The target is a TNase-like domain-containing protein from Candidatus Bathyarchaeota archaeon.

Target sequence: MRDLPRRATVVKVDDAATFIIRPNMAVKLAGIQAPPMGTEESRRAKAELERLLLRKKVEFETREWDRLGRSIAFVRIDGVDVNKAMEEFLESLRSESP

Starting minibinder sequence: NEEYNEKPLGGVTESELKKLLEKIYYLFADIVEDDGWSEKDWKELEKYYKLEKKLFIKFKDGKSTKKDFEKLKKLEKKLKKILKKQNQ

The predicted pose of the binder on its target:
């Protein structure tokens, strides 16, 4: 059995895969790669993560830490799997250009 | 015939230092579950998090020293005290 995930309020979204909680702690969505900076896909994906998380309380379960000490986590909000939601959103963007 | 690069760390191994860094992160994770901290407390926590992150990066760069380990031990004690105050 896993321990209960931790909860925290999202105060900023940095990109499609990265958000900030207090006290200025970055959390990355496990398994999600943000589109390259400066692309329309990057802008739209960041906006989607903001729509899902910004100023809301999330549950996150840290799986590992990256080279900069940032948590890489599975993230949920109100029962919704945010990692899966973002994976599906990114896939939908790619399919818009056959 | 493994060689250990322990001189900068004194008697502390890289494995021990890594475990301490991870323990400190979990202490932060426990502390931040509570939304009830004052703004003064949040500012103090941010200062401590910046220190831990700086020392984590130093560890990943292979530049940690025994002095860094001692700073982390002091930080661990401070965070445990903060967590204990939360439970009172």

All structures and binding outcomes here come from a structure prediction model, and none is measured experimentally.

The first candidate, Y25I+E33Q+L45I+K60D, is strongly disfavored by the calculation, and the starting design remains the parent. In that parent, binder Tyr25 on helix 1 rests against target Met25, Trp65 and Ser71, while Leu45 and Lys60 on helix 2 meet target Pro23 and Arg67, respectively. Binder Glu33 only grazes target Arg6 and Arg7. The candidate cannot be placed reliably on the target, and no single mutation can be blamed.

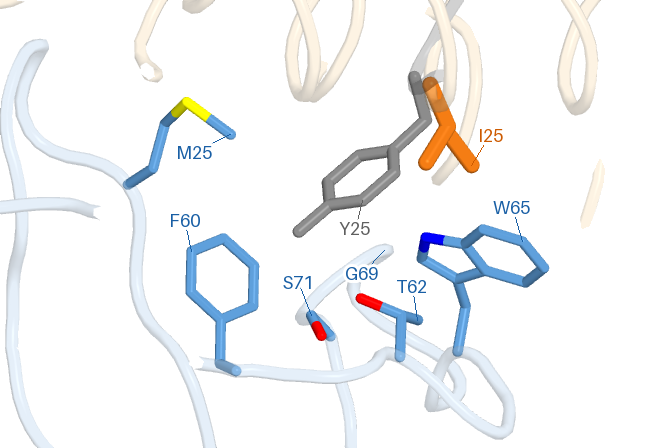
Y25I is overlaid on the parent's pose near target Met25, Trp65 and Ser71, with the old side chain gray, the new one orange and target residues blue. These views use one predicted model apiece and draw its polar contacts as dashes; some don't hold up in repeat predictions, and the text doesn't count them.

Y25F alone leaves predicted affinity essentially unchanged and is not kept. The phenylalanine retains the tyrosine's partners and also reaches target Phe60 and Thr62. An aromatic ring without a hydroxyl appears sufficient for this largely nonpolar patch, although the wider contact brings no advantage.

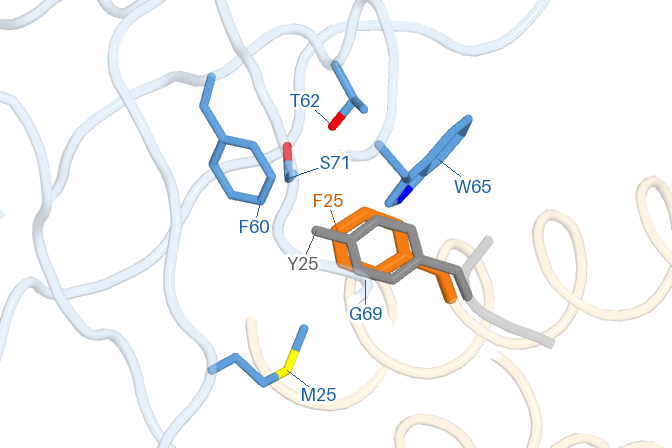
Y25F is shown with target Met25, Phe60, Thr62, Trp65 and Ser71.

E22I+Y25Q+D35Q+E46V gives a large predicted loss and is discarded. In the parent, binder Glu22 touches target Trp65, the loop residue Asp35 forms a salt bridge with target Lys57, and binder Glu46 lies against target Pro23 and Asn24. The candidate has no dependable binding orientation. Removing the ring at binder position 25 and the charge at 35 may both contribute.

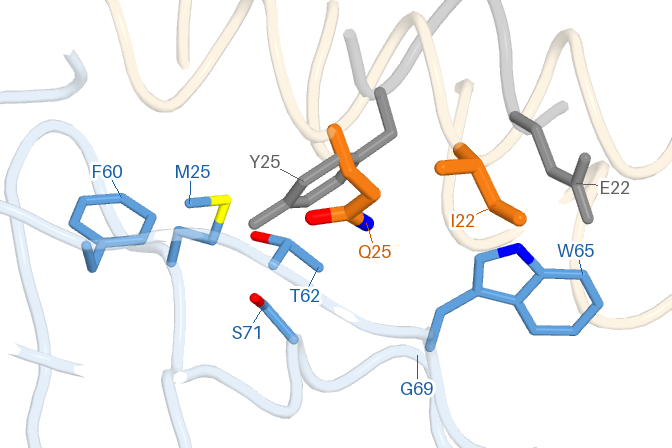
Y25Q and E22I are shown with target Met25, Phe60, Trp65 and Ser71.

With Y49W, predicted affinity rises, and this candidate becomes the parent. Binder Tyr49, on helix 2, lies against target Asn24 and Met25. Tryptophan keeps the methionine contact and adds a hydrogen bond to the Asn24 backbone. The indole probably suits this site because it combines a broad nonpolar face with an NH donor.

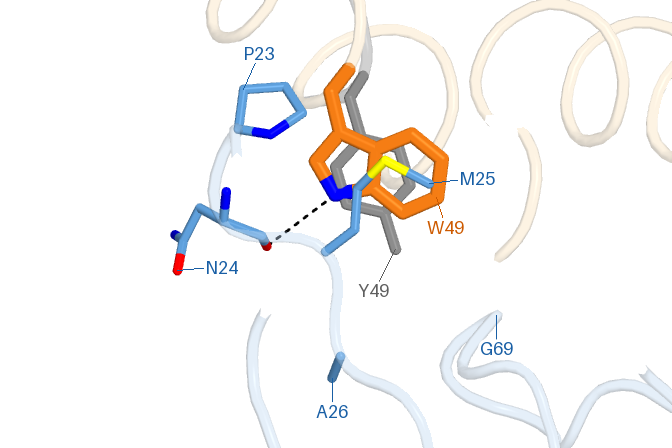
Y49W is shown with target Pro23, Asn24 and Met25.

K53R is strongly disfavored by the calculation and is dropped. Binder Lys53 on helix 2 only brushes target Leu68, whereas arginine forms a hydrogen bond to that residue's backbone. Meanwhile, binder Ile57 loses its contact with Leu68. The new bond may come at the expense of the surrounding fit.

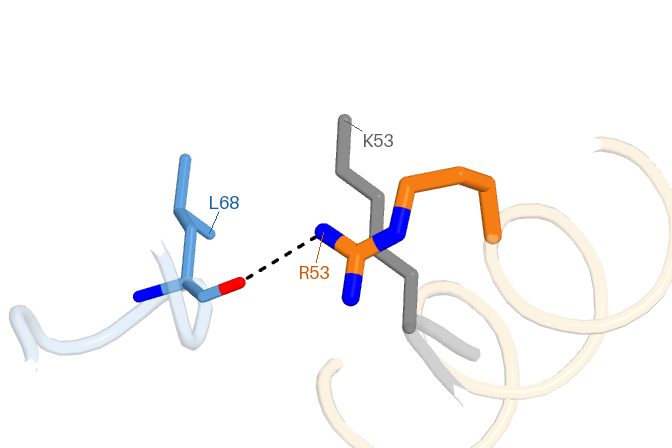
K53R is shown with target Leu68.

V32A produces a predicted gain and joins Y49W in the parent. Binder Val32 on helix 1 contacts target Met25, while the smaller alanine gives this up and only skims target Arg7 and Arg22. Elsewhere, binder Glu46 gains a hydrogen bond and close contact with target Asn24. Less bulk at position 32 may let the helices settle more comfortably against the target.

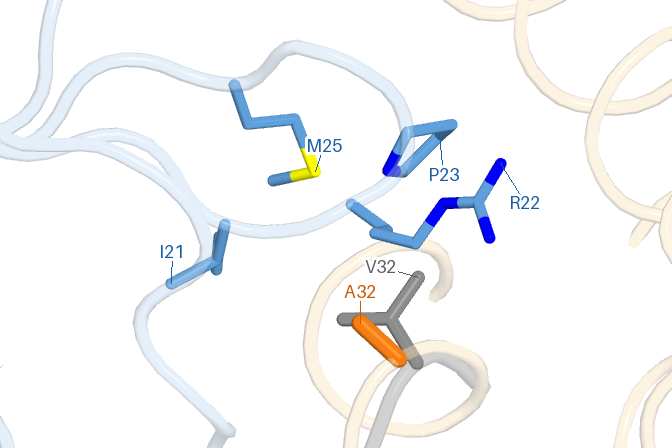
V32A is shown with target Arg22, Pro23 and Met25.

Predicted affinity falls with E22K+E44R+K53R+K58R, so the parent stands. Binder position 22 still touches target Trp65, and positions 44 and 58 remain unengaged. Binder Arg53 again bonds to the target Leu68 backbone, and binder Phe56 picks up Leu68, but Ile57 lets go of it and Glu46 separates from target Asn24. The earlier result makes K53R a suspect, though this combination does not isolate it.

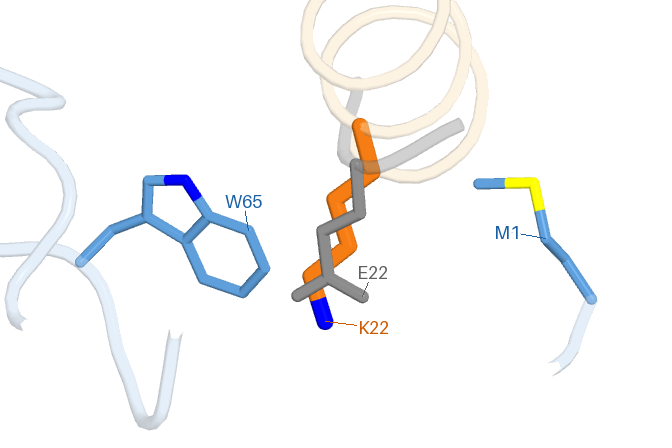
E22K is shown with target Met1 and Trp65.

D35S causes a large predicted loss and is set aside. Asp35, in the loop between the binder's helices, makes a hydrogen bond to target Thr9 and a salt bridge with target Lys57. Serine, shorter and uncharged, maintains neither, and the backbone hydrogen bond between binder Glu33 and target Lys57 also disappears. The carboxylate appears to anchor this whole turn.

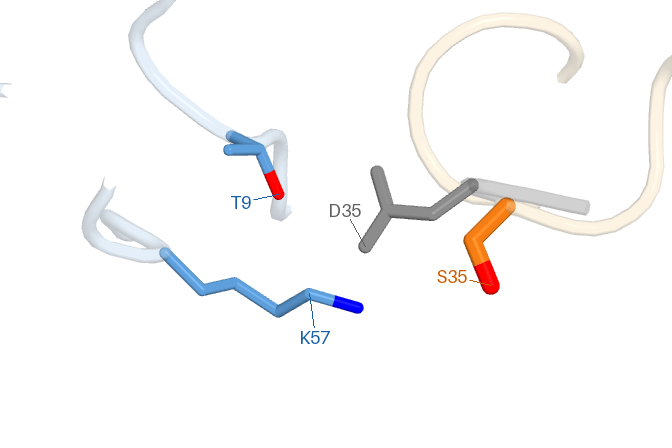
D35S is shown with target Thr9 and Lys57.

K53R, now tested alone on the parent containing Ala32, lowers predicted affinity sharply and is not adopted. The bond to the target Leu68 backbone returns, and binder Phe56 gains contact with Leu68, but binder Glu46 loses its interactions with target Asn24. Every Arg53 candidate gives up a contact elsewhere on helix 2, suggesting that the bulkier guanidinium group disturbs how this helix sits.

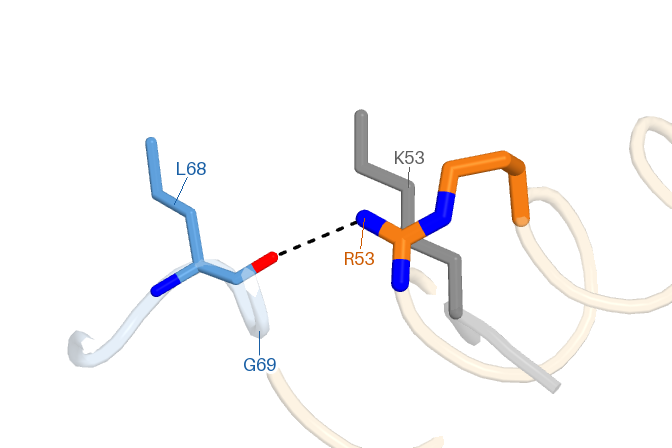
K53R is shown with target Leu68 and Gly69.

The calculation strongly disfavors E22K+Y25W+E33A+L45F, and the parent is retained. Binder Trp25 extends to target Val27 and Phe60 but lacks the hydrogen bond that Tyr25 makes to target Ser71 in this parent. Binder Ala33 keeps the backbone bond to target Lys57 but loses contact with target Arg7. Binder positions 22 and 45 keep their partners, while Glu46 releases target Asn24 and Phe56 releases target Trp65. The loss cannot be assigned to one mutation.

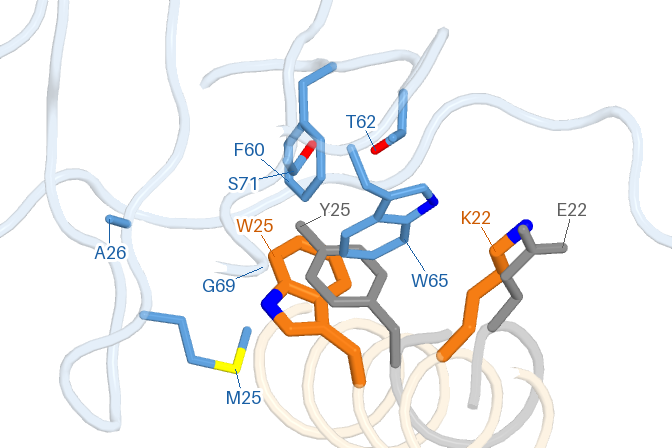
Y25W and E22K are shown with target Met25, Phe60, Trp65 and Ser71.

D30E+E33H+E39T+E46I brings a steep fall in predicted affinity and is discarded. The parent's Asp30 and Glu39 form salt bridges with target Arg6 and Arg22, respectively, its Glu33 lies along target Arg7, and its Glu46 bonds to target Asn24. The model finds no convincing placement for the candidate. Removing several acids from beside an arginine-rich surface is a plausible cause.

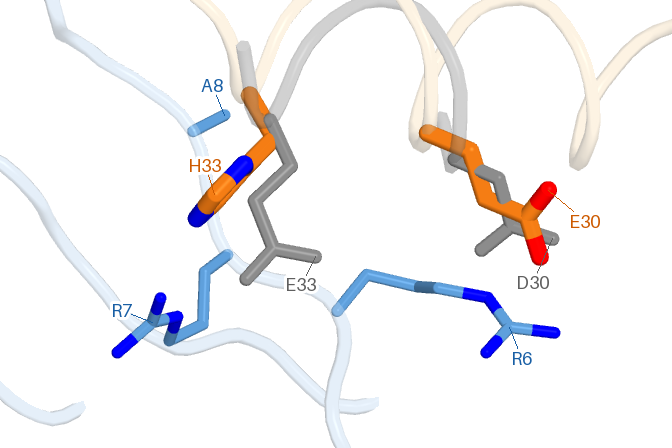
E33H and D30E are shown with target Arg6, Arg7 and Ala8.

E22K on its own makes no appreciable difference to predicted affinity and is not kept. Lysine at this helix 1 position leans on target Trp65 just as glutamate does. The contact probably relies on the methylene groups they share, with charge mattering little, so E22K alone does not account for the earlier losses.

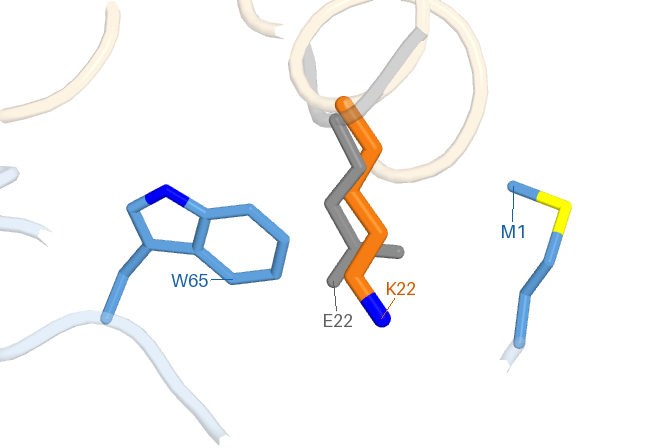
E22K is shown with target Met1 and Trp65.

F59Y is likewise neutral in the calculation, and the parent is unchanged. Neither ring at this helix 2 position engages the target consistently, so the added hydroxyl has no evident partner there.

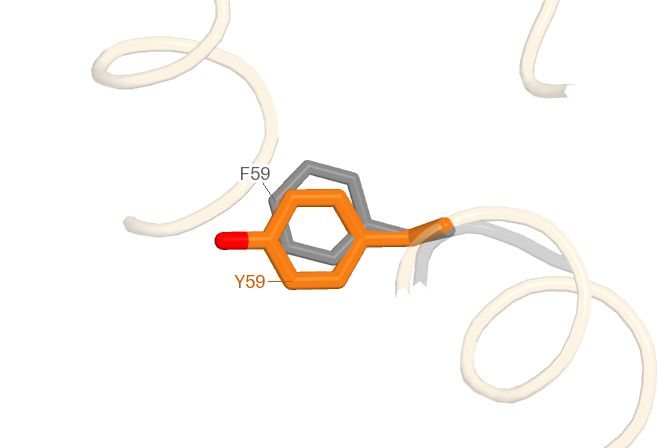
F59Y is shown with no target residue near enough to be drawn.

For E33Y, the result is a large predicted loss, and the mutation is dropped. Like the glutamate, binder Tyr33 contacts target Arg7 and keeps the backbone hydrogen bond to target Lys57, so the contacts do not explain the outcome. Loss of negative charge beside Arg7 is one possibility, consistent with the poor showing of every candidate so far that replaces Glu33.

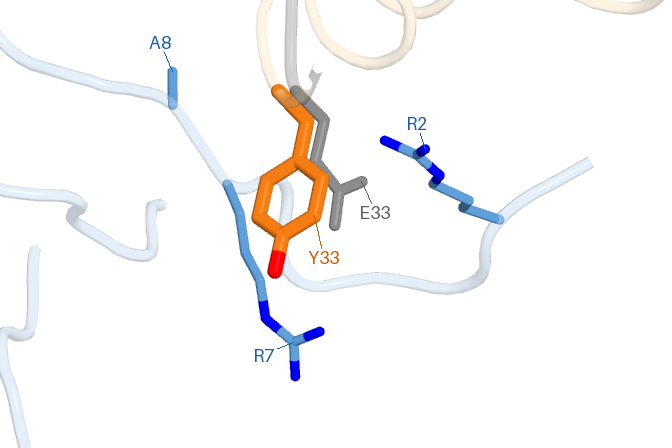
E33Y is shown with target Arg2, Arg7 and Ala8.

A32V+E33R+W49Y+F56H is heavily disfavored by the calculation and is not carried forward. It reverses both accepted mutations, puts a positive charge where binder Glu33 meets target Arg7, and makes binder position 56 more polar where phenylalanine covers target Trp65 and Gly69. No reliable complex emerges, and the individual effects cannot be separated.

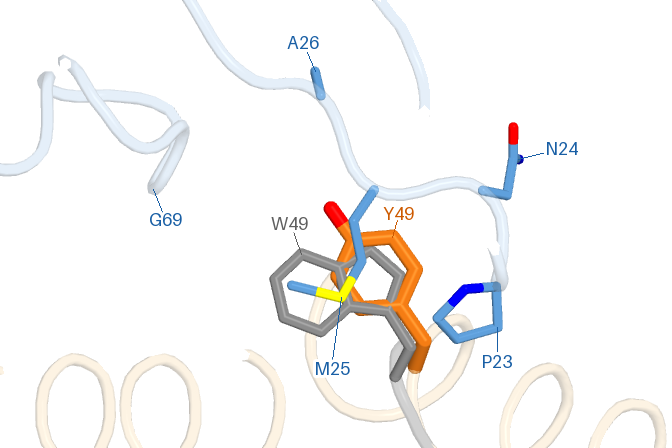
W49Y is shown with target Pro23, Asn24 and Met25.

Predicted affinity drops steeply with F28N, which is also discarded. Binder Phe28 on helix 1 lies against target Met25, and with asparagine in its place the model cannot settle on a binding orientation. A small polar amide is probably a poor substitute for a ring against methionine, and it may also weaken the packing between the binder's helices.

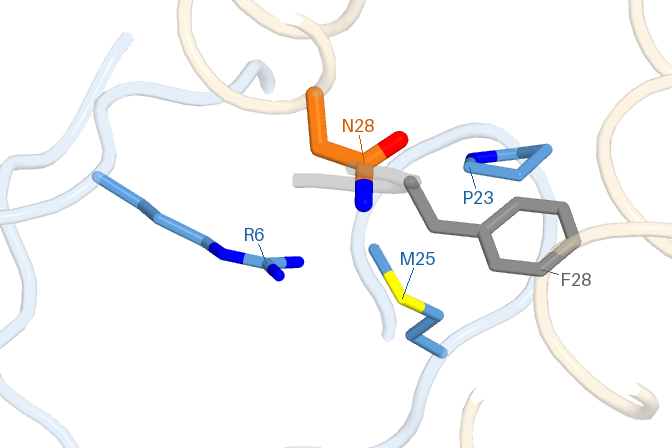
F28N is shown with target Arg6, Pro23 and Met25.

I24V+Y25W+E44R+K58R is favored by the calculation, and all four mutations pass into the parent. Binder Trp25 keeps the contacts with target Met25, Trp65 and Ser71, adds target Phe60, and exchanges the hydrogen bond to Ser71 for one to the target Gly69 backbone. Binder positions 24, 44 and 58 have no persistent target partners before or after. The indole is thus a plausible source of the gain, but it is never tested alone, and it also appears in an earlier, strongly disfavored combination.

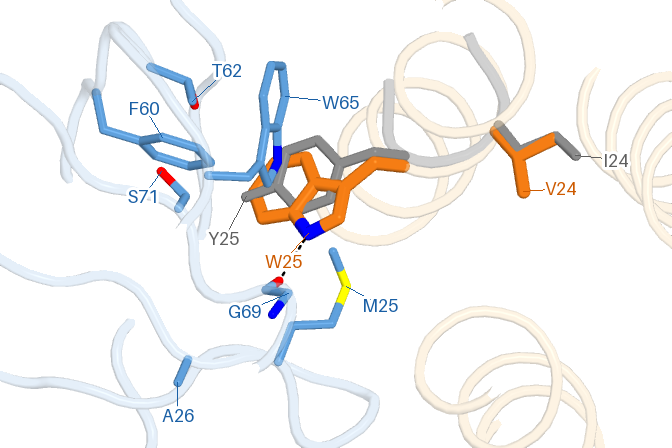
Y25W and I24V are shown with target Met25, Phe60, Trp65, Gly69 and Ser71.

K60G has little effect on predicted affinity and is not adopted. Binder Lys60, near the end of helix 2, forms a hydrogen bond to the target Trp65 backbone and lies against target Arg67. Glycine does neither, which suggests that these contacts from a flexible side chain contribute little.

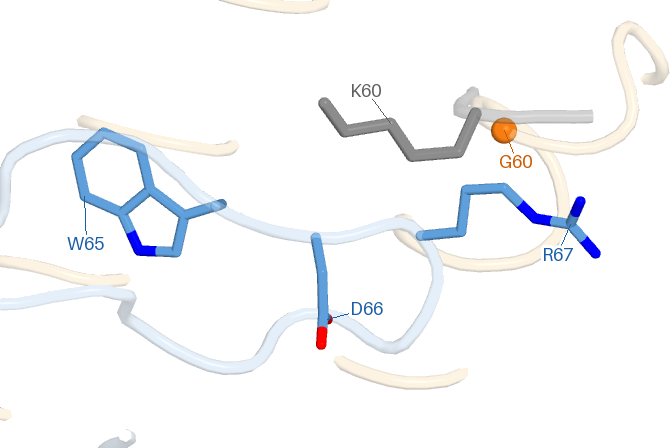
K60G is shown with target Trp65, Asp66 and Arg67.

D30Q gives a predicted loss, and the parent keeps its aspartate. Binder Asp30 on helix 1 both touches target Arg6 and forms a salt bridge with it. Glutamine preserves the contact but not the ion pair, implying that the charge is the useful part.

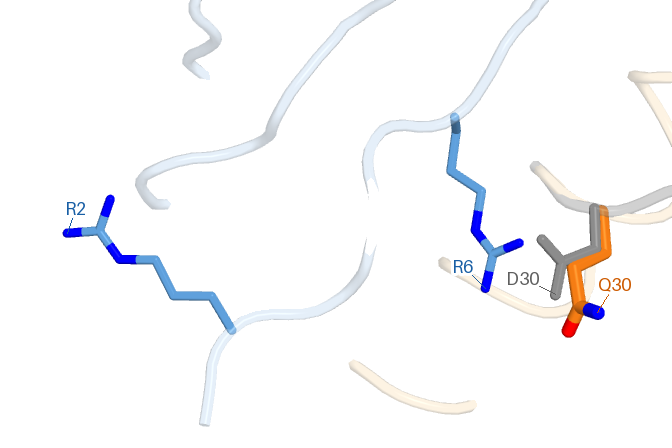
D30Q is shown with target Arg2 and Arg6.

The best design overall carries I24V+Y25W+V32A+E44R+Y49W+K58R. It shows a large predicted gain over the starting design, and its interface is modelled with confidence.

Final minibinder sequence: NEEYNEKPLGGVTESELKKLLEKVWYLFADIAEDDGWSEKDWKRLEKYWKLEKKLFIRFKDGKSTKKDFEKLKKLEKKLKKILKKQNQ

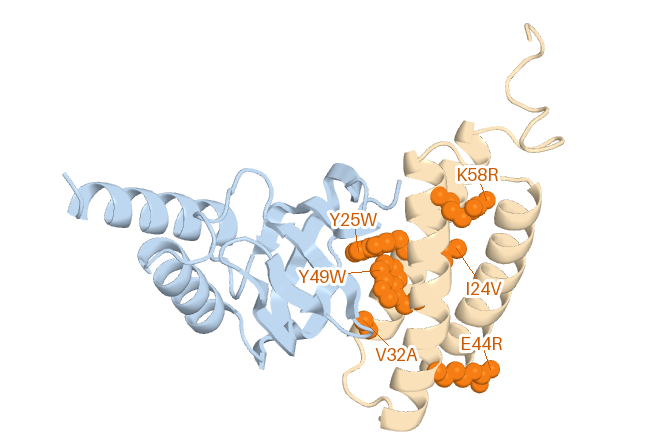
The final complex is shown with the target pale blue, the binder pale orange and the side chains that differ from the start as orange spheres.

Against this target, the predictions favor aromatic side chains around target Met25 and Trp65. Binder position 49 does better with tryptophan, which also bonds to the target Asn24 backbone, and position 28 needs the nonpolar bulk of phenylalanine. Position 25 accepts tyrosine or phenylalanine and holds tryptophan in the best design. Position 32 is better small, with alanine preferred to valine. Binder Tyr26, Trp42, Leu45, Phe56 and Ile57 extend the packed surface, although none is tested alone.

The predictions also favor acids facing the target's basic residues. Binder Asp35 pairs with target Lys57 and Thr9, Asp30 with target Arg6, and Glu33 with target Arg7, to which it forms a salt bridge in the best design. Binder Glu39 and Asp61 make further salt bridges with target Arg22 and Arg67, with no individual test of their value. Binder positions 22, 59 and 60 tolerate the single substitutions tried. The changes to avoid, by these calculations, are neutralizing the acids at binder positions 30, 33 and 35, placing a small polar residue at 28, and introducing arginine at 53, where an added hydrogen bond consistently accompanies lower predicted affinity.